Side-chain changes in a minibinder against a fungal NLP/P60 protein

Target, an NLP/P60 protein from leotiomyceta (possibly one domain of it): MKVTQIIAYLALGTSAAYALPTDEIEARANLPGLNAVQTKYANAIIAQAKKDGVGAHGCQAGIATAMVESSIIMYANNAVPASLKYPHDRVGSDHDSIGLFQQRASIYKNIACDMGAACSAGQFFTEMKRVSGWKTMAVGTLCQKVQRSAYPDRYAKQVGLATNVCKAGGL

Starting minibinder, 76 residues: QDFLSEEERKALLAYIEENLEVMLAFAKEANAKKFEKQVKAMQKKAEKIDVSDPQAMDKLAKQFIKLWKEYVKLMQ

Co-folded model of the target and the binder:
């Protein structure tokens, strides 16, 4: 396994479920403030942020949102029987919300994507890019607009953590 | 009632195959040889599975979730 082959593999756009950084021991260490399971998902969100070209700002929005919505763990939901067939850390009961971003299955109908860390982050970033002024809007406000939450302050409280996490992941 | 539709089974199989590649890379980097063997065995099973068979796919999903739980334990 050579660094150049790993870089070429990553550069060729391997799809969802993006592999962990394979060339550094630090890439296996937990991201700041996260445990091992959270780190795996956060690394996938960061990799998707890089792939989608959303920069540090978009990465921070993705991480902050996942922290608020799921504490960066994978949720299935009994209301979505298909979600139970995918790996998950917990089973939630909030409407038909599933995954790291608590995406509603009635809206985000690709359940495999909703239950995938990279793919669901990509769905978040797609919606984020549709928010006018997303590049300069305060991260907490941006998260609130994407998620259409009644509680915008919740995301702002996670921006410090999200900044540290994204920076450690190279954003 | 517990079984997925054909479209859902195809999506699940693709998901399983992609994540097995991730798990294989981890197993090699962590030098987890027993787990690497388990991942490769699952890859062969996924390659040969009849996606049109709902019972076979449900069994594969359960086996994959069990393998994923082992993966999580190894990361701790």
């Amino acid at each position: 396994m050579k660094v150049t082959q790993i870089i070429a593999y990553l550069a060729l756009g391997t799809s969802a479920a993006y592999a962990l950084p394979t060339d550094e021991i630090e890439a296996r260490a937990n991201l700041p403030g996260l445990n091992a399971v959270q780190t795996k998902y956060a690394n996938a969100i960061i990799a998707q942020a890089k792939k989608d070209g959303v920069g540090a700002h978009g990465c921070q929005a993705g991480i902050a949102t996942a922290m608020v919505e799921s504490s960066i763990i994978m949720y299935a939901n009994n209301a979505v029987p298909a979600s139970l067939k995918y790996p998950h850390d917990r089973v939630g009961s909030d409407h038909d919300s599933i995954g790291l971003f608590q995406q509603r299955a009635s809206i985000y109908k690709n359940i495999a994507c909703d239950m995938g860390a990279a793919c669901s982050a990509g769905q978040f970033f797609t919606e984020m890019k549709r928010v006018s002024g997303w590049k300069t809007m305060a991260v907490g406000t941006l998260c609130q607009k994407v998620q259409r939450s009644a509680y915008p302050d919740r995301y702002a409280k996670q921006v410090g953590l999200a900044t540290n996490v994204c920076k450690a992941g190279g954003l | 009632q517990d079984f997925l539709s054909e479209e859902e089974r195809k999506a699940l199989l693709a998901y399983i195959e992609e994540n097995l590649e991730v798990m294989l890379a981890f197993a090699k980097e962590a030098n987890a040889k027993k787990f690497e063997k388990q991942v490769k065995a699952m890859q062969k099973k996924a390659e040969k599975i009849d996606v049109s068979d709902p019972q076979a796919m449900d069994k594969l999903a359960k086996q994959f979730i069990k393998l994923w739980k082992e993966y999580v334990k190894l990361m701790q």

The site centred on the target's K85, Y86 and P87, where a helix runs into a loop. From the binder's helix 1, L12 lay against target K85 and Y86, while Y15 met Y86, P87 and A112 and hydrogen-bonded to the M115 backbone. From helix 3, F64, I65 and W68 gathered around target P87, D58 formed a salt bridge with K85, and M75 reached K40. Binder L4, in a loop, rested on target A82 and K85.

Every structure and binding outcome described here was computed, not measured. Each candidate was made from, and compared with, the template, meaning the best design up to that point.

Candidate 1. Binding after L12V was predicted to be much weaker. In the template, binder L12 lay against target K85 and Y86, and its backbone hydrogen-bonded to Y86. With valine, the binder could not be placed reliably. Valine is shorter than leucine and less comfortable in a helix, so it may have lost reach or disturbed helix 1. The template stayed.

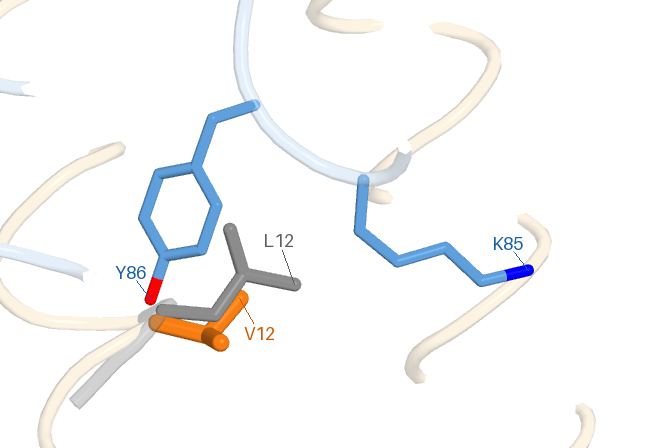
L12V laid onto the earlier design's pose near target K85 and Y86, with the old side chain gray, the new one orange and target residues blue. Each close-up shows one of several predicted models, with close polar atoms joined by dashes; the description keeps to bonds found in a majority of the models.

Candidate 2. Within the binder, the W68S change greatly decreased the predicted affinity for the target. The tryptophan in helix 3 had rested on target P87, a familiar pairing of an aromatic face with a proline ring. Serine offers almost none of that surface, which probably explains why no dependable complex emerged. W68 was retained.

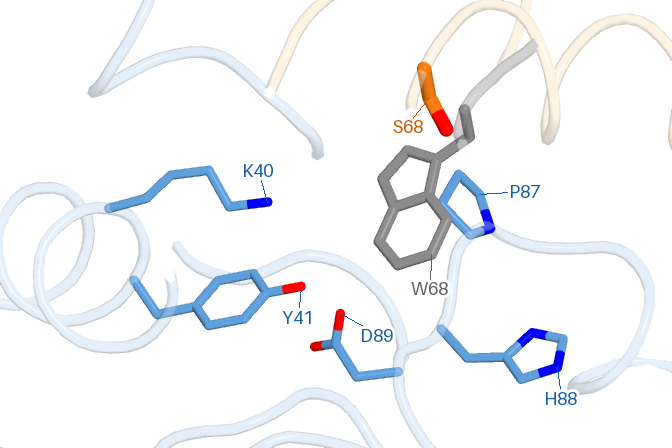
W68S with target K40, Y41, P87, H88 and D89.

Candidate 3. When L4I was introduced, the modelled complex was much weaker. The binder's loop leucine had contacted target A82 and K85, whereas the isoleucine variant had no trustworthy binding position. The two residues are equal in size and both hydrophobic, so the position of the branch seemed to matter. Leucine remained.

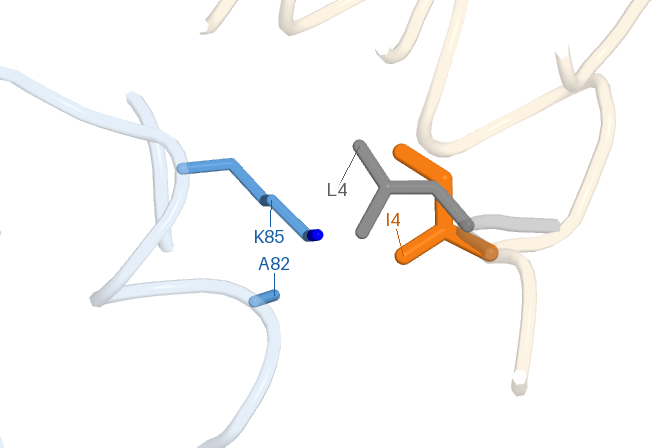
L4I laid onto the earlier design's pose, with target A82 and K85.

Candidate 4. The prediction for I65N was enhanced binding. The helix 3 isoleucine had leaned on target K85, Y86 and P87. Asparagine kept the P87 contact and added a hydrogen bond to the K85 backbone, and the binder settled into a different position. Exposed backbone at the end of a helix offers polar partners that an amide can use and a hydrocarbon cannot, a plausible source of the gain. This candidate became the template.

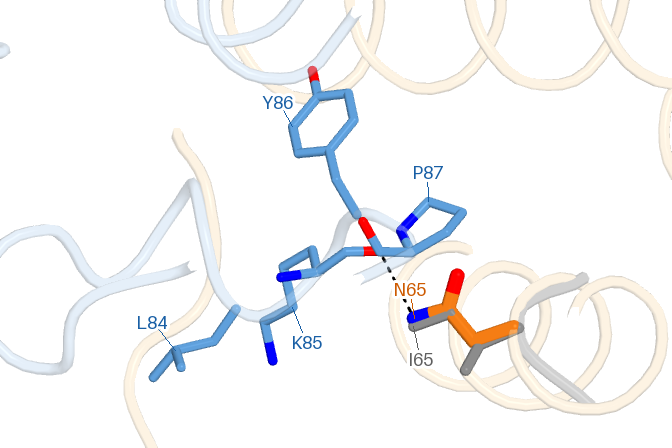
I65N with target L84, K85, Y86 and P87.

Candidate 5. Binding after L12V, now made alongside N65, was predicted to be much weaker. In this template, binder L12 still touched target Y86 and hydrogen-bonded to it through the backbone. Valine again left the complex uncertain, suggesting that the new bond from helix 3 could not make up for the leucine. The change was dropped.

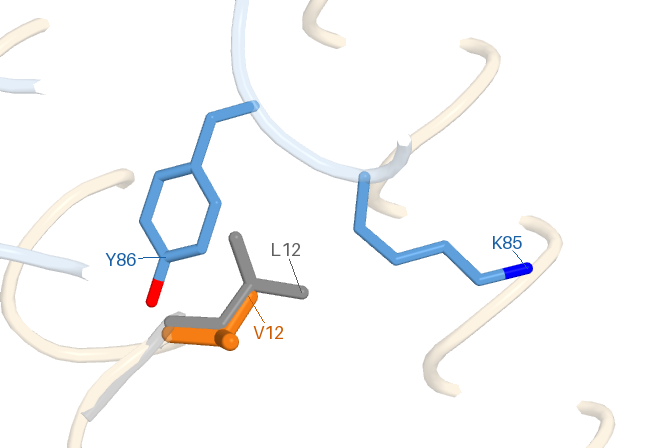
L12V laid onto the earlier design's pose, with target K85 and Y86.

Candidate 6. Within the binder, L12A + E29D + A61E sharply decreased the predicted affinity, and no credible arrangement was found. Alanine removed most of the side chain that met target Y86. Aspartate shortened the helix 1 residue that had formed a salt bridge with target R28, and glutamate added bulk and charge where A61 had only grazed target K85. The valine results made position 12 a suspect, but the effects could not be separated. None was kept.

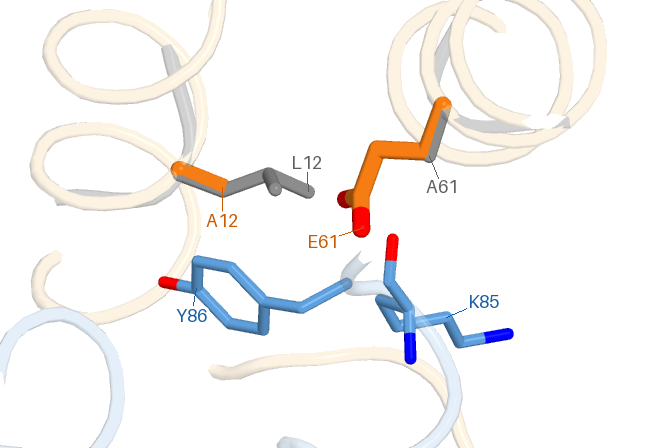
L12A + A61E laid onto the earlier design's pose, with target K85 and Y86.

Candidate 7. When A30Q + M75E was introduced, the modelled complex was much tighter. In helix 1, A30 had scarcely reached target R28, while the longer glutamine hydrogen-bonded to it. In helix 3, M75 had lain against target K40, while glutamate only brushed R28. The binder moved, and its V72 gained contact with target V37. An acidic residue may suit this basic neighbourhood, though neither change was tested alone. Both entered the template.

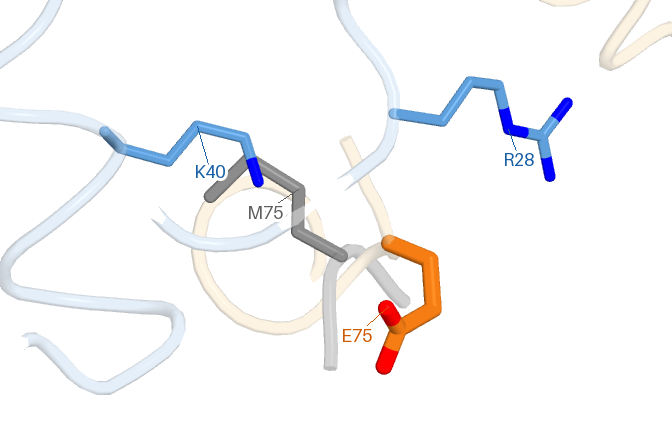
M75E with target R28 and K40.

Candidate 8. The prediction for Q30I was essentially unchanged binding. Isoleucine gave up the glutamine's hydrogen bond to target R28 and made no lasting contact in its place. That bond therefore seemed dispensable, perhaps because water can satisfy an exposed arginine about equally well. The template kept Q30.

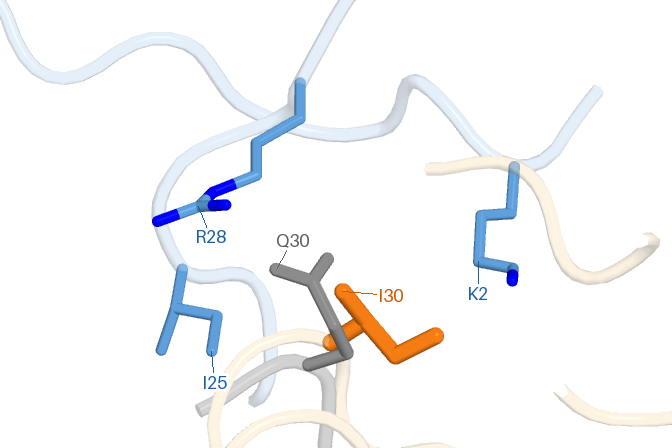
Q30I with target K2, I25 and R28.

Candidate 9. Binding after F64Y was predicted to be weaker. Both rings, projecting from helix 3, rested on target P87, although the binder shifted with tyrosine. The added hydroxyl may have been awkward to accommodate, but the contacts alone did not explain the loss. F64 stayed.

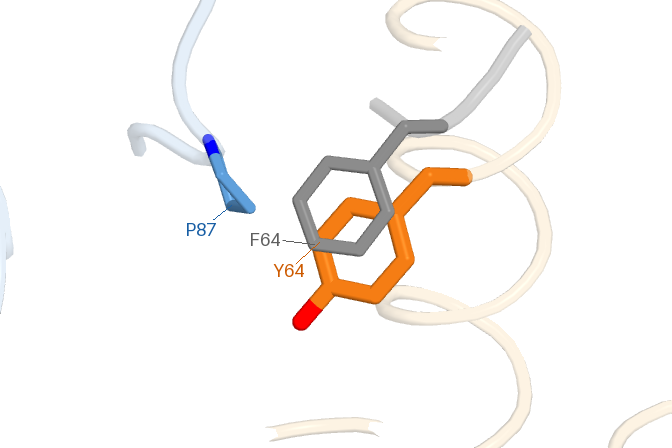
F64Y with target P87.

Candidate 10. Within the binder, A11V + V22F + L60F increased the predicted affinity. In helix 1, V11 made fuller contact with target A112 than alanine had, and F22 reached target A36 and K40, where valine had made no persistent contact. Position 60 in helix 3 engaged the target with neither residue. As the binder repositioned, its L4 gained target Y86 and its N19 hydrogen-bonded to K40. Binder Y15 moved its hydrogen bond from the M115 backbone to that of A112, while ceasing to pack against A112, and L12 lost its backbone bond to Y86. Added nonpolar contact was a likely benefit, but no single change could be credited. All three were carried forward.

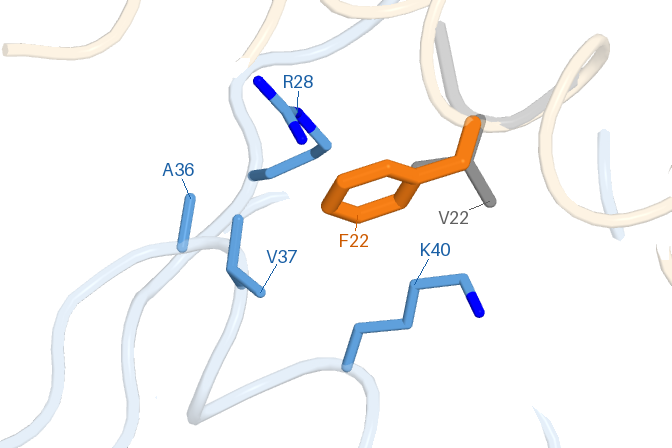
V22F with target R28, A36, V37 and K40, the old binder laid onto the new pose.

Candidate 11. When Y15H + E29Q + A61V was introduced, the modelled complex was much weaker, and its geometry was unreliable. Binder Y15 had fitted against target Y86, P87 and G116 while bonding to the A112 backbone, a double role that the shorter histidine probably could not fill. The other changes neutralised E29, which touched target A27, and enlarged A61 beside target K85, so the cause remained unassigned. The template stood.

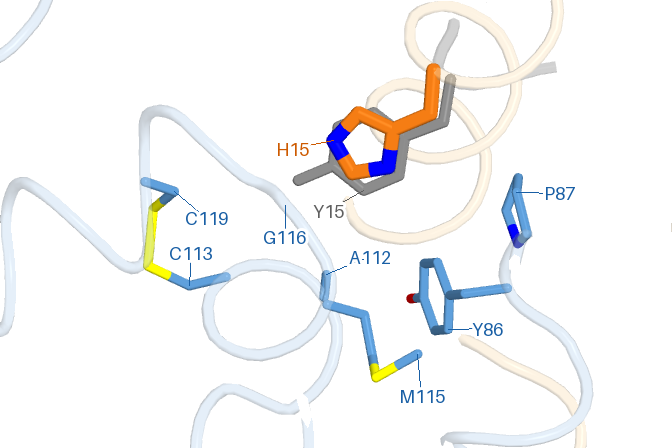
Y15H with target Y86, P87, A112, C113, M115, G116 and C119.

Candidate 12. The prediction for N19T + F64M was greatly reduced binding, with no well-defined complex. Binder N19 had hydrogen-bonded to target K40, and F64 had covered target P87. Threonine holds its polar group closer to the backbone, and methionine replaces a flat ring with a flexible chain. Either could have loosened the interface, and both were discarded.

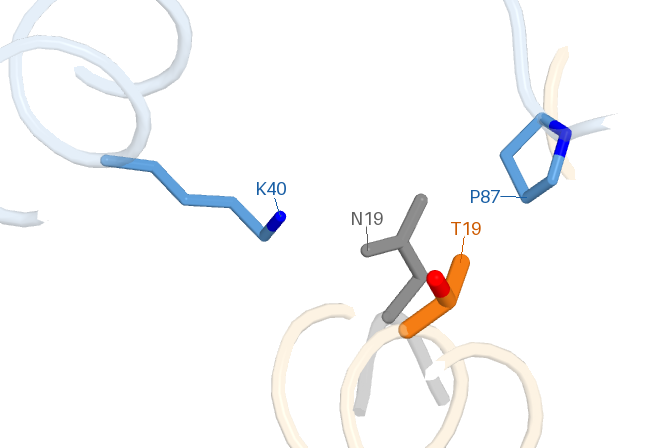
N19T laid onto the earlier design's pose, with target K40 and P87.

Candidate 13. Binding after F26M + A61I + E75M was predicted to be much weaker, with the binder's placement left in doubt. In the template, F26 in helix 1 had no regular target contact, while A61 and E75 only skimmed target K85 and A36, respectively. Such slight contacts explained little. Altered packing within the binder, crowding at 61 or the lost charge at 75 were all possible. The template was unchanged.

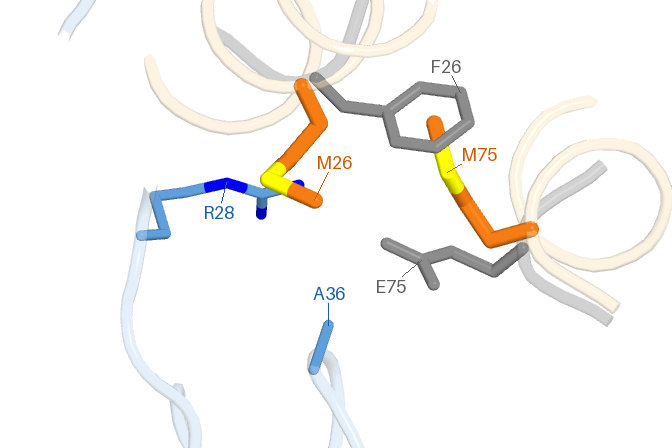
E75M + F26M laid onto the earlier design's pose, with target R28 and A36.

Candidate 14. Within the binder, D2N + A25E + N65Q left the predicted affinity about the same. The loop residue D2 had hydrogen-bonded through its backbone to target K85, which N2 hardly touched. In helix 1, E25 turned a marginal contact with target R28 into close packing and a salt bridge. N65 had by now been bonding to the backbones of target Y86 and H88; glutamine kept the H88 bond and the packing against H88, but not the Y86 bond. Binder D58 also stopped packing against K85. Gains and losses may have cancelled, and the candidate was not adopted.

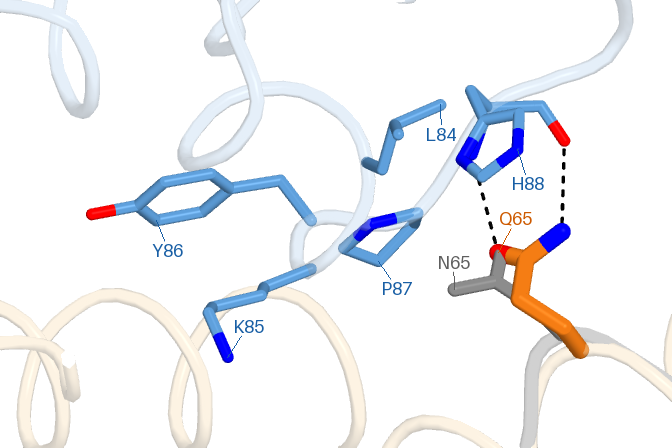
N65Q with target L84, K85, Y86, P87 and H88.

Candidate 15. When F22D + F26W + W68E was introduced, the modelled complex was much weaker and could not be reliably built. Binder F22 had rested on target A36 and K40, and W68 now lay on target V37 and hydrogen-bonded to D89. Both rings became acids, and E68 risked repulsion from D89. Tryptophan also enlarged position 26, which had not held the target. Lost aromatic surface was a likely cause, though not an isolated one. The changes were set aside.

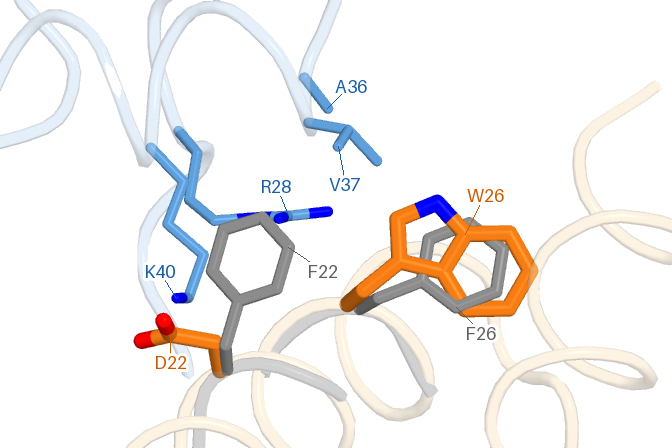
F22D + F26W laid onto the earlier design's pose, with target R28, A36, V37 and K40.

Candidate 16. The prediction for N65V was greatly reduced binding, with no convincing placement of the binder. Valine's side chain could not reproduce the asparagine's hydrogen bonds to the backbones of target Y86 and H88. Together with the gain over isoleucine and the apparent tolerance of glutamine, this pointed to a preference for an amide. N65 remained.

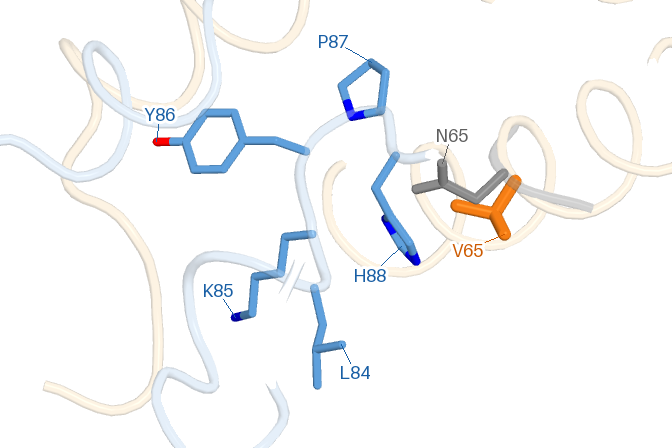
N65V laid onto the earlier design's pose, with target L84, K85, Y86, P87 and H88.

Candidate 17. Binding after L4D + E29I was predicted to be much weaker. Binder L4 had lain across target A82, K85 and Y86, and E29 had touched A27, but neither replacement held a contact. The binder shifted, losing the hydrogen bonds from its D2 to target K85 and from its N65 to target Y86. The earlier L4I result suggested that losing this leucine was costly, although E29I may have contributed. Neither was retained.

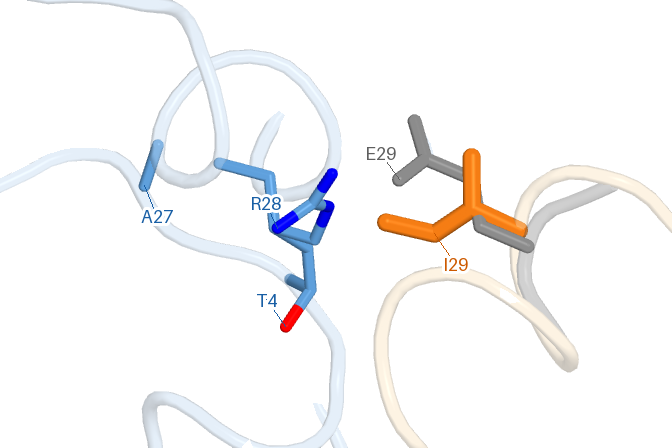
E29I with target T4, A27 and R28.

Candidate 18. Within the binder, L12F + F22E greatly decreased the predicted affinity, leaving no reliable model of the complex. Phenylalanine may have been too bulky where L12 met target Y86, and glutamate removed the ring that had lain on target A36 and K40. A possible charge pair with K40 did not rescue the combination. The template stayed.

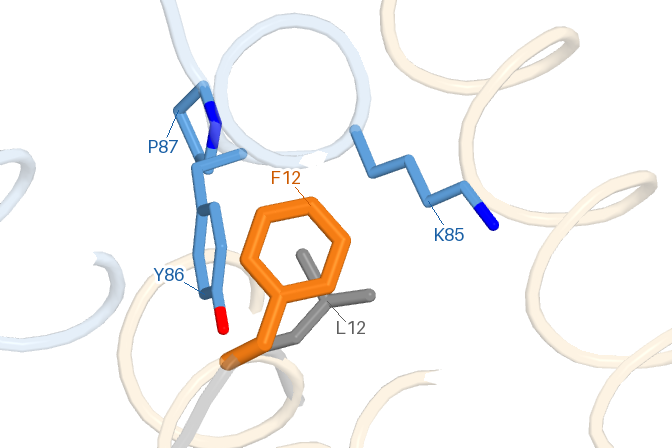
L12F laid onto the earlier design's pose, with target K85, Y86 and P87.

The best design overall was candidate 10, carrying A11V + V22F + A30Q + L60F + I65N + M75E. It was predicted to bind much more strongly than the starting design, with a confidently modelled interface.

Final sequence: QDFLSEEERKVLLAYIEENLEFMLAFAKEQNAKKFEKQVKAMQKKAEKIDVSDPQAMDKFAKQFNKLWKEYVKLEQ

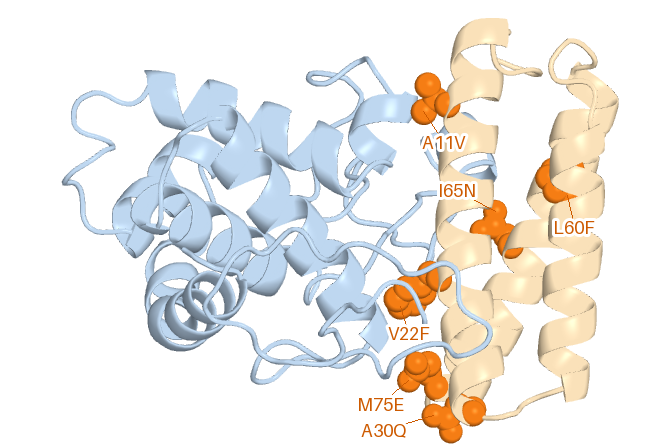
The final complex, with the target pale blue, the binder pale orange and side chains that differ from the start as orange spheres.

The predictions favored closely fitted nonpolar side chains around target K85, Y86 and P87: leucine at binder positions 4 and 12, and phenylalanine rather than tyrosine at 64. Beside these, they favored an amide at 65, bonding to the backbone of the target's Y86–H88 loop, and tryptophan at 68, meeting target V37 and D89. Binder Y15 joined that loop to target A112 and G116, and D58 paired with K85, though neither was changed alone.

The interface extended through binder V11 on target A112, F22 on A36 and K40, N19 bonding to K40, and Y71 on V37. Support for V11, F22 and E75 came only from combined changes. Polar contacts with target R28 from positions 25 and 30 brought no clear predicted advantage.

The predictions argued against reshaping either leucine, shrinking W68 or putting a hydrophobic residue at 65. With less certainty, since other changes came with them, they also disfavored acids in place of F22 or W68, larger residues at 61, and replacement of Y15, N19, F26 or E29.